A methionine lay near the middle of the helical site on the target, a histidine kinase from Lysobacter, and both chains of the starting antibody Fv converged on its flexible, nonpolar side chain.

The target sequence, possibly a single domain, was: MSVPLDDATERQWRHGLRNELNVITMAVSTALAMLDHGAEPERIREHLKRAEAGCKRCRTMVMDPRDAAEHP

The starting Fv was: VH: EVQLVQSGAEVKKPGESLKISCKGSGYNDGYGFLGWVRQMPGKGLEWMGIIMIHKSISRYSPSFQGQVTISADKSISTAYLQWSSLKASDTAMYYCARDLDDHFDFGEFKYWGQGTLVTVSS VL: QSVLTQPPSVSGAPGQRVTISCTGSSSNIGDDDYVHWYQQLPGTAPKLLIYGNKNRPSGVPDRFSGSKSGTSASLAITGLQSEDEADYYCQSADIWTFLAVFGGGTKLTVL

Backbone model:
Amino acid sequence: MSVPLDDATERQWRHGLRNELNVITMAVSTALAMLDHGAEPERIREHLKRAEAGCKRCRTMVMDPRDAAEHP
Amino acid sequence: EVQLVQSGAEVKKPGESLKISCKGSGYNDGYGFLGWVRQMPGKGLEWMGIIMIHKSISRYSPSFQGQVTISADKSISTAYLQWSSLKASDTAMYYCARDLDDHFDFGEFKYWGQGTLVTVSS
Amino acid sequence: QSVLTQPPSVSGAPGQRVTISCTGSSSNIGDDDYVHWYQQLPGTAPKLLIYGNKNRPSGVPDRFSGSKSGTSASLAITGLQSEDEADYYCQSADIWTFLAVFGGGTKLTVL
């Protein structure tokens, strides 16, 4: 049985998730800028892999909010 | 060319709020970052955090998370650093600086504001 | 947690070569971290000297050079001049987290 998050724990969880989404967006925005400026494909791929890893972390945080809030 | 002009020096008392500004000009829309850097009297540089102004997305050093708010108004190319309740330990020089996105190495602050001296004393 | 260690001071005579070290760990100067260097003359804002470990911005003399090896970085200044007397800071930047940290700074004295 899961226990509902209290207000403080929910705010911590939302904050952590927002931080991860911001990192993902920064990585994707950088990859898009590199593409527009003709950067080497390997460097672009690295940023996209970082964004993908961030997406996986977000999925984990959504599936286990209490653990995510306790380990920001 | 590229310029970052900061708001003027501030003399405040503990517990007061404060919002200082950094207005940018001379650069294109971009993917770069604007950052804030603290330098306490006689001390070194401290990286406080950054904001990607056109996306309103920010990141904070763990040491400053929850201590300050970094924000921006894209329509006037201005970033802000804000305290809800100042402490004497906030006495410092505060610089804004611009990370240009054209090198994609992240974190290099090529352009710097002139600094805003904040003095917090009883 | 993450600390970049620089010597508090270094000195050299005009014309000499000096180096300033920036020692970190795999968590702040690893393969995915960029190291940048700044010069701060007395009473002024910092100025970017080296970005992306070894690159010089336009206008920075080639007597300034940077390198990164293992978990350490180094700034070298050759042909030392009196105008080089300043504070020097390394900065590590993590492209994975979009976070950065400065070293403690090094005061360079020209004898």

Residues were numbered sequentially along each chain rather than by an antibody convention, making this methionine Met26. Every structure and every effect on binding described here came from computation, not experiment. Each variant was built on and compared with the reference, the best design up to that point.

With heavy-chain p.Ile57Leu, p.Arg59Lys and p.His103Ile, the computed interface was likely worse than that of the reference. Originally, Ile57 had rested against target Asn22, Thr25 and Met26, Arg59 had covered target Val23 and Met26, and His103 had grazed target Arg43. Although two mutations were conservative, the variant could not be placed reliably, leaving the cause unresolved.

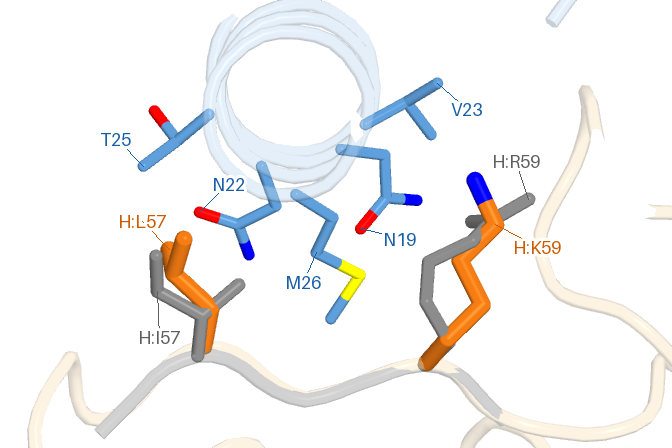
Heavy-chain p.Ile57Leu and p.Arg59Lys are overlaid on the earlier pose near target Asn22 and Met26, with old side chains gray, new ones orange and target residues blue. Dashes in these pictures mark polar contacts in a single prediction; the text goes by what most predictions agree on, which may be fewer bonds.

The variant carrying heavy-chain p.Ile57Thr and p.Lys110Glu with light-chain p.Ile95Thr was predicted to lower affinity. Light-chain Ile95 had leaned on target His47 and Arg50, whereas heavy-chain Lys110 had no stable partner. No dependable pose emerged, but exchanging two isoleucines for smaller, polar threonines may have weakened packing.

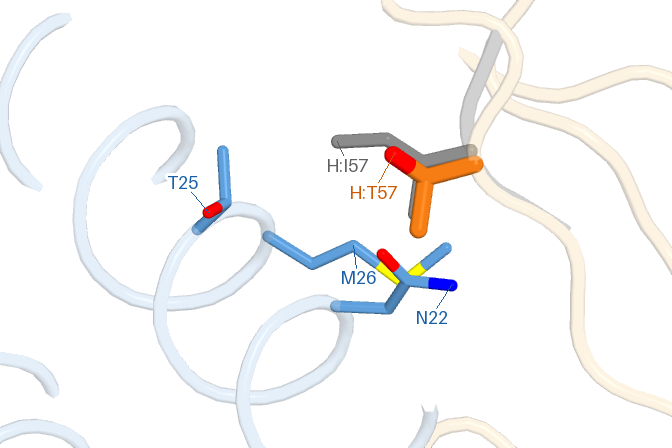
Heavy-chain p.Ile57Thr is overlaid on the earlier pose beside target Asn22, Thr25 and Met26.

Introducing heavy-chain p.Phe104Asn left the reference as the better predicted binder. The ring had contacted target Ala33, Met34 and His37, while its backbone hydrogen-bonded to target Arg43. A small amide probably could not replace that nonpolar surface, although its placement remained uncertain.

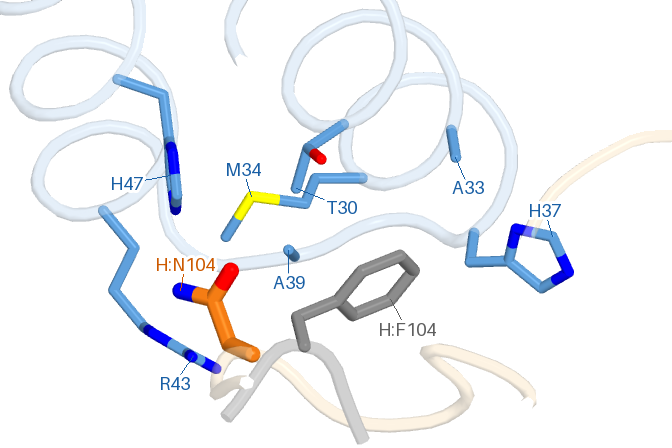
Heavy-chain p.Phe104Asn is superimposed on the earlier pose near target Ala33, Met34 and His37.

With heavy-chain p.Arg59Tyr and p.Asp101Ile and light-chain p.Phe98Ile in place, the Fv was predicted to fall far short of the reference. Light-chain Phe98 had covered target Val23, Met26 and Ala27, while heavy-chain Asp101 lacked a consistent contact. Losing the ring over this hydrophobic patch was one plausible cause, but the mutations were not separated and no reliable complex was obtained.

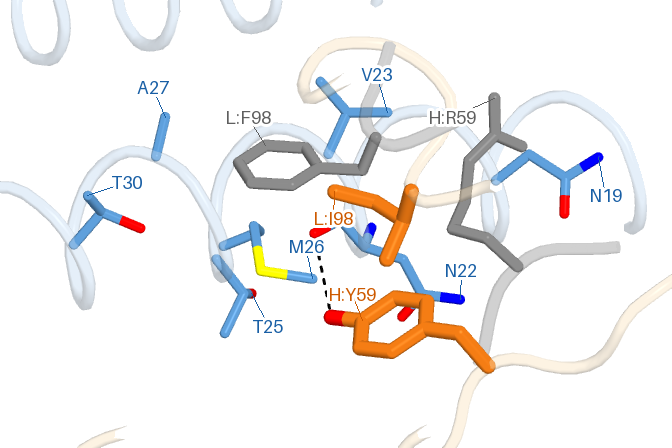
Light-chain p.Phe98Ile and heavy-chain p.Arg59Tyr appear with target Val23, Met26 and Ala27.

For heavy-chain p.Ile57Glu, p.Asp101Gly and p.Phe104Met, the modelled interface was likely poorer than that of the reference. The binding geometry was unresolved. A carboxylate may have been ill suited to the place where isoleucine met target Met26, although glycine's flexibility or the lost aromatic ring could also have contributed.

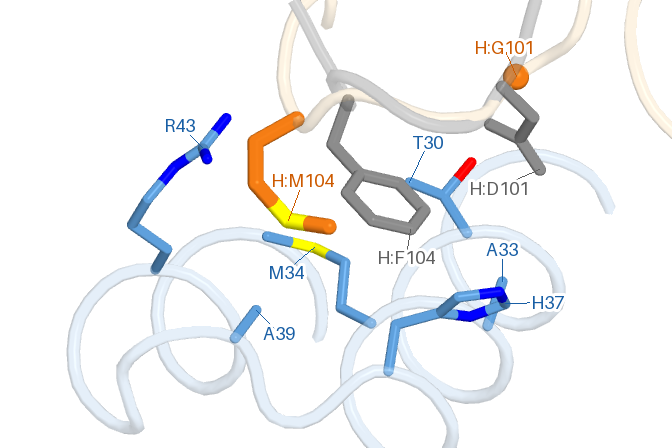
Heavy-chain p.Phe104Met and p.Asp101Gly are overlaid on the earlier pose near target Met34 and Arg43.

Heavy-chain p.Ile57His alone was predicted to lower affinity sharply. No trustworthy pose remained to show new contacts. The result suggested that the surface formed by target Asn22, Thr25 and Met26 accommodated a branched hydrocarbon better than a polar ring.

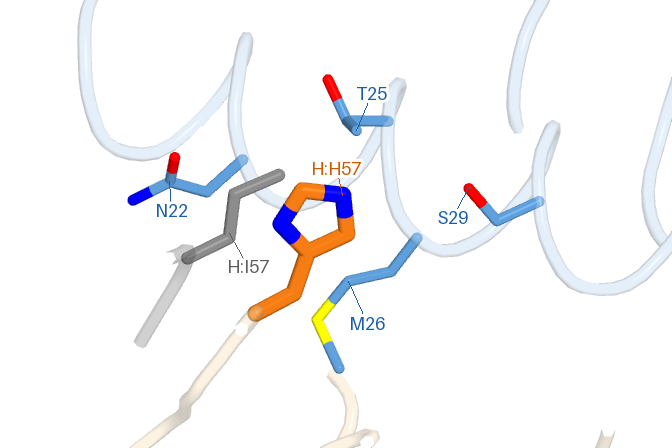
Heavy-chain p.Ile57His is shown beside target Asn22, Thr25 and Met26.

Combining heavy-chain p.Ile57Leu, p.Arg59Tyr and p.Asp101Lys left the reference ahead in predicted binding. Two side chains that had touched target Met26 changed together, and the variant had no well-defined placement. Leucine preserved hydrophobicity but altered branching, so shape may have mattered, though its effect was not isolated.

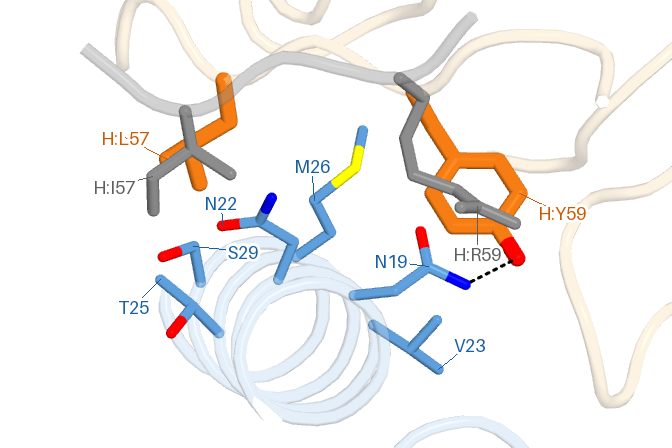
Heavy-chain p.Ile57Leu and p.Arg59Tyr appear near target Asn22, Val23 and Met26.

With heavy-chain p.His103Ala and light-chain p.Trp96Asp and p.Thr97Arg, the Fv was predicted to roughly match the reference, which was retained. Light-chain Asp96 formed a salt bridge with target Arg50, replacing the tryptophan's packing. Heavy-chain Ala103 and light-chain Arg97, like their predecessors, only brushed target Arg43 and Val23, respectively. The indole thus seemed dispensable in this combination.

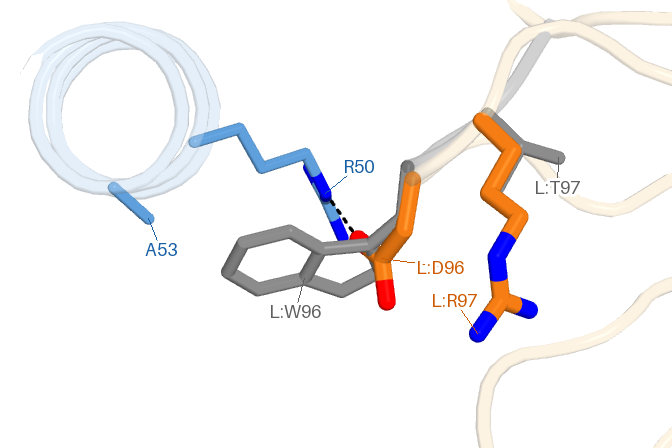
Light-chain p.Trp96Asp and p.Thr97Arg are drawn with target Arg50 and Ala53.

For light-chain p.Trp96Gln, the computed interface was likely better than that of the reference, and this variant took its place. Tryptophan had pressed against target Arg50, whereas glutamine only skimmed target Val23, Arg50 and Arg57. These contacts did not explain the gain, though a smaller polar side chain may have been easier to accommodate beside two arginines.

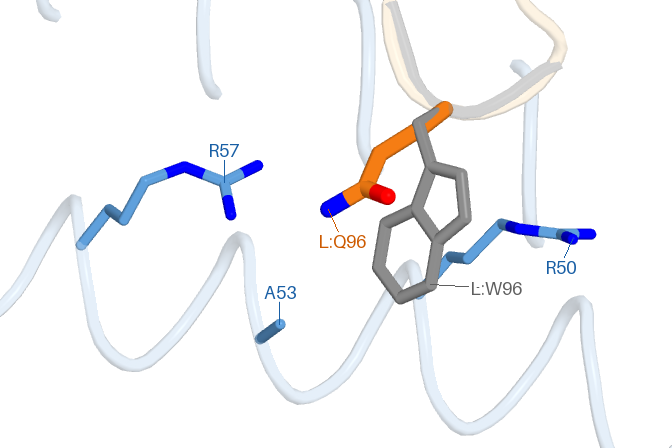
Light-chain p.Trp96Gln is shown near target Arg50, Ala53 and Arg57.

The variant combining heavy-chain p.Met52Leu and p.His54Tyr with light-chain p.Phe98Tyr was predicted to enhance affinity and became the reference. Heavy-chain residue 52 moved from target Met26 and Ser29 to Ser29 and Thr30. Where histidine had made no lasting contact, heavy-chain Tyr54 lay against target Ala33, Asp36 and His37 and hydrogen-bonded to Asp36. Light-chain Tyr98 kept the phenylalanine's contacts, added target His47 and Arg50, and hydrogen-bonded to His47. Both tyrosines plausibly suited patches where nonpolar surface bordered a polar partner, although no mutation could be credited alone.

The pose also shifted. Heavy-chain Tyr31, Phe33 and Lys55 gained packing with target Met34, Thr30 and Ser29, respectively, while heavy-chain Ile57, Arg59 and Phe104 lost theirs with target Asn22, Val23 and Ala33.

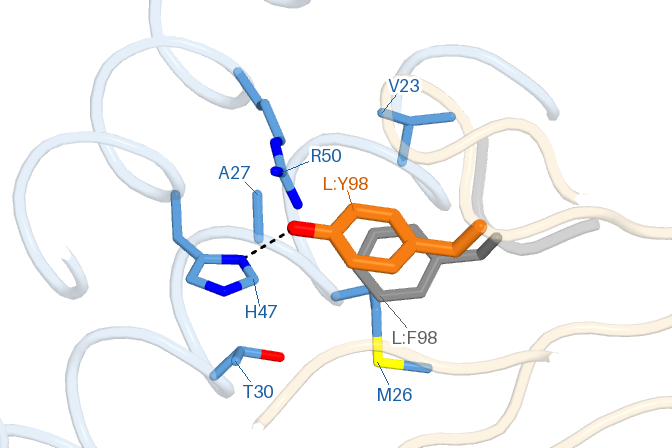
Light-chain p.Phe98Tyr appears among target Met26, Ala27, His47 and Arg50.

Adding heavy-chain p.Gly30Met and p.Tyr31Trp and light-chain p.Tyr98Trp left the reference as by far the better predicted binder. Heavy-chain Gly30 had scarcely reached target Ala33 and His37, while its neighbour Tyr31 had fitted against target Ala33, Met34, His37 and Ala39. All three replacements were larger, suggesting crowding, but no reliable structure was available to confirm it.

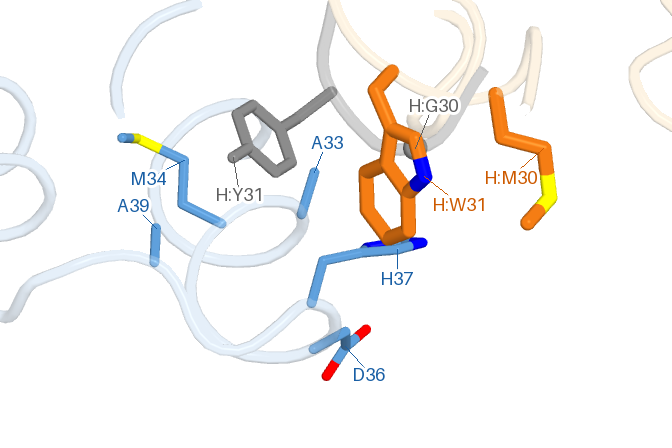
Heavy-chain p.Tyr31Trp and p.Gly30Met are overlaid on the earlier pose near target Ala33, Met34 and His37.

With heavy-chain p.Ile57Thr and p.Arg59Tyr and light-chain p.Tyr98Arg, the Fv was expected to underperform the reference by a wide margin. Heavy-chain Ile57 had contacted target Thr25, Met26 and Ser29, and heavy-chain Arg59 had hydrogen-bonded to target Asn19. The new pose was indeterminate, but the light-chain arginine may have brought an unfavorable charge to a largely nonpolar patch beside target Arg50.

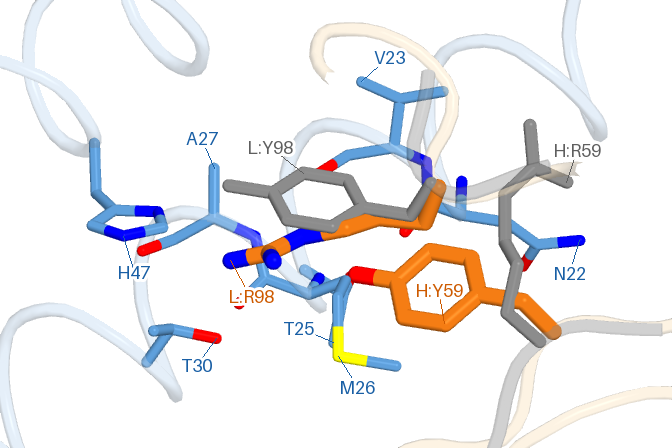
Light-chain p.Tyr98Arg and heavy-chain p.Arg59Tyr are superimposed on the earlier pose near target Asn22, Met26 and His47.

For heavy-chain p.Asp101Lys and p.Phe104Asp with light-chain p.Ile95Thr, the modelled interface likely surpassed that of the reference, and all three were carried forward. Since the pose shift, heavy-chain Phe104 had only grazed target Arg43; aspartate now packed against that arginine and formed a salt bridge. Heavy-chain residue 101, previously unengaged, reached target Met34 and made a backbone hydrogen bond to Arg43, despite bringing a like charge close to it. Light-chain residue 95 kept its backbone hydrogen bond to target Arg50, and heavy-chain Ser58 and Arg59 gained hydrogen bonds to target Asn22.

The salt bridge was a plausible, though not isolated, source of the gain. The lysine and threonine mutations had both appeared in poorer variants, suggesting that their value depended on context.

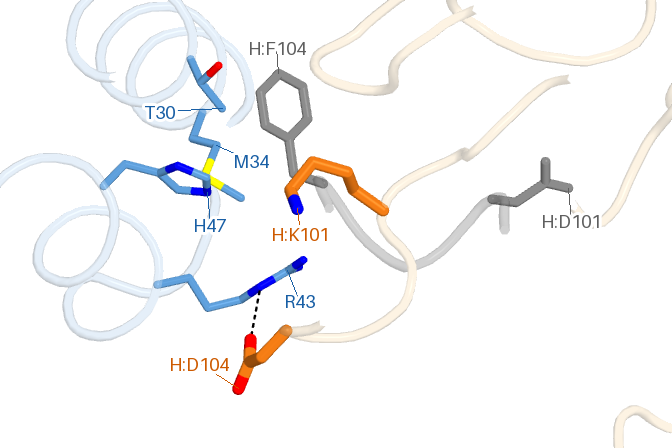
Heavy-chain p.Asp101Lys and p.Phe104Asp appear near target Met34 and Arg43, with the old binder laid onto the new pose.

Heavy-chain p.Tyr31Asn was predicted to reduce affinity relative to this reference. Tyrosine had spanned target Ala33, Met34, His37 and Ala39 and hydrogen-bonded to target Arg43. Asparagine, presumably too short, held none of these contacts steadily, and new packing of heavy-chain Arg59 against target Asn22 and Met26 did not compensate.

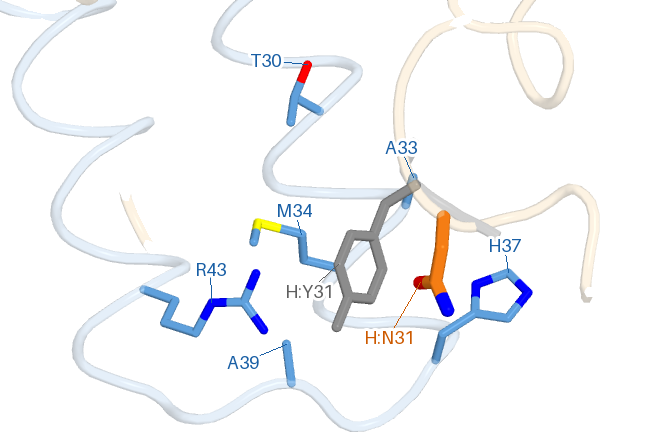
Heavy-chain p.Tyr31Asn is drawn with target Met34, His37 and Arg43.

Introducing heavy-chain p.Tyr54Ser with light-chain p.Gln96Trp and p.Tyr98Phe left the reference far ahead in predicted binding. Heavy-chain Ser54 lost the hydrogen bond to target Asp36 and merely brushed Ala33. Light-chain Phe98 still touched target His47 but lacked the hydroxyl to bond with it, while light-chain Trp96 lay against target Arg50 and Ala53. The decline was consistent with a role for both tyrosines, although restoring tryptophan may also have been costly.

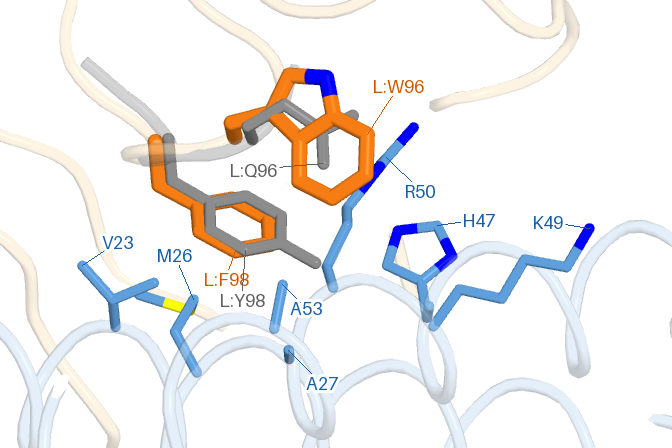
Light-chain p.Tyr98Phe and p.Gln96Trp appear beside target Met26, His47 and Arg50.

With heavy-chain p.Leu52His in place, the Fv was predicted to bind much more weakly than the reference. Histidine retained contact with target Thr30 but not Ser29. In addition, heavy-chain Ile50 lost target Met26, and heavy-chain Tyr54 lost both its packing and its hydrogen bond with target Asp36. The rigid polar ring apparently disturbed the seating of the surrounding loop.

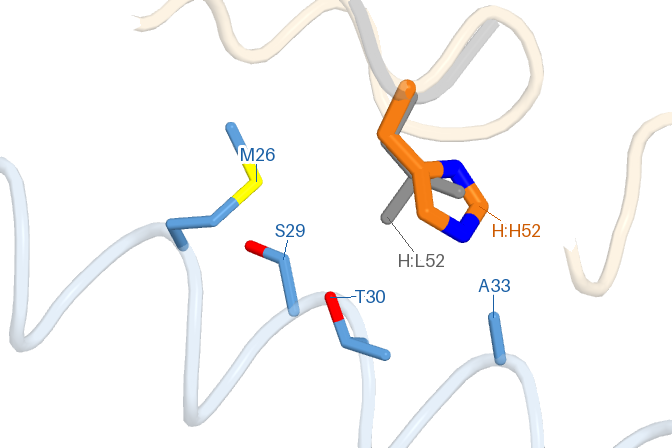
Heavy-chain p.Leu52His is shown with target Met26, Ser29 and Thr30.

The best design overall carried heavy-chain p.Met52Leu, p.His54Tyr, p.Asp101Lys and p.Phe104Asp with light-chain p.Ile95Thr, p.Trp96Gln and p.Phe98Tyr. Its interface was modelled with confidence, and its predicted binding was far better than that of the starting Fv.

Its sequence was: VH: EVQLVQSGAEVKKPGESLKISCKGSGYNDGYGFLGWVRQMPGKGLEWMGIILIYKSISRYSPSFQGQVTISADKSISTAYLQWSSLKASDTAMYYCARDLKDHDDFGEFKYWGQGTLVTVSS VL: QSVLTQPPSVSGAPGQRVTISCTGSSSNIGDDDYVHWYQQLPGTAPKLLIYGNKNRPSGVPDRFSGSKSGTSASLAITGLQSEDEADYYCQSADTQTYLAVFGGGTKLTVL

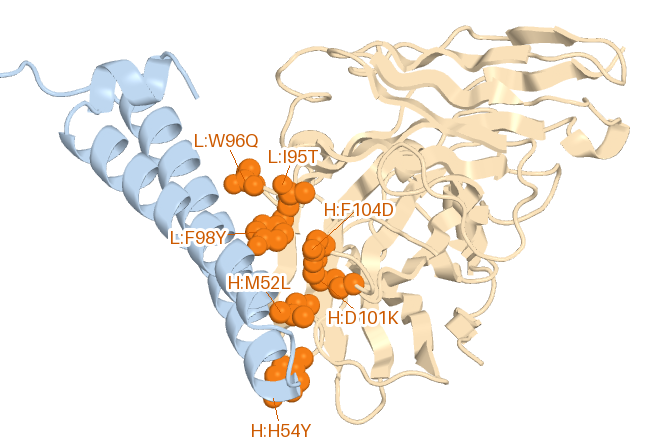
The whole final complex is shown with the target pale blue, the binder pale orange and side chains that differ from the start as orange spheres.

Taken together, the predictions favored nonpolar packing around target Met26, bordered by specific polar contacts. Heavy-chain Phe33, Ile50 and Ile57 covered the methionine, with aliphatic Leu52 alongside on target Ser29 and Thr30. Tyrosines at heavy-chain positions 31 and 54 and light-chain position 98 combined broad packing with hydrogen bonds to target Arg43, Asp36 and His47, respectively. At the margins, the preferred design paired heavy-chain Arg59 with target Asn19 and Asn22, set heavy-chain Asp104 against target Arg43, and had glutamine rather than tryptophan at light-chain position 96.

Single mutations argued against histidine at heavy-chain position 52 or 57 and against a short amide at position 31. Combined mutations argued, less directly, against replacing heavy-chain Arg59 or putting isoleucine, tryptophan or arginine at light-chain position 98. At heavy-chain position 104, the predicted preference seemed to follow the pose: a ring while it faced target Ala33 and Met34, and a carboxylate once its partner was target Arg43.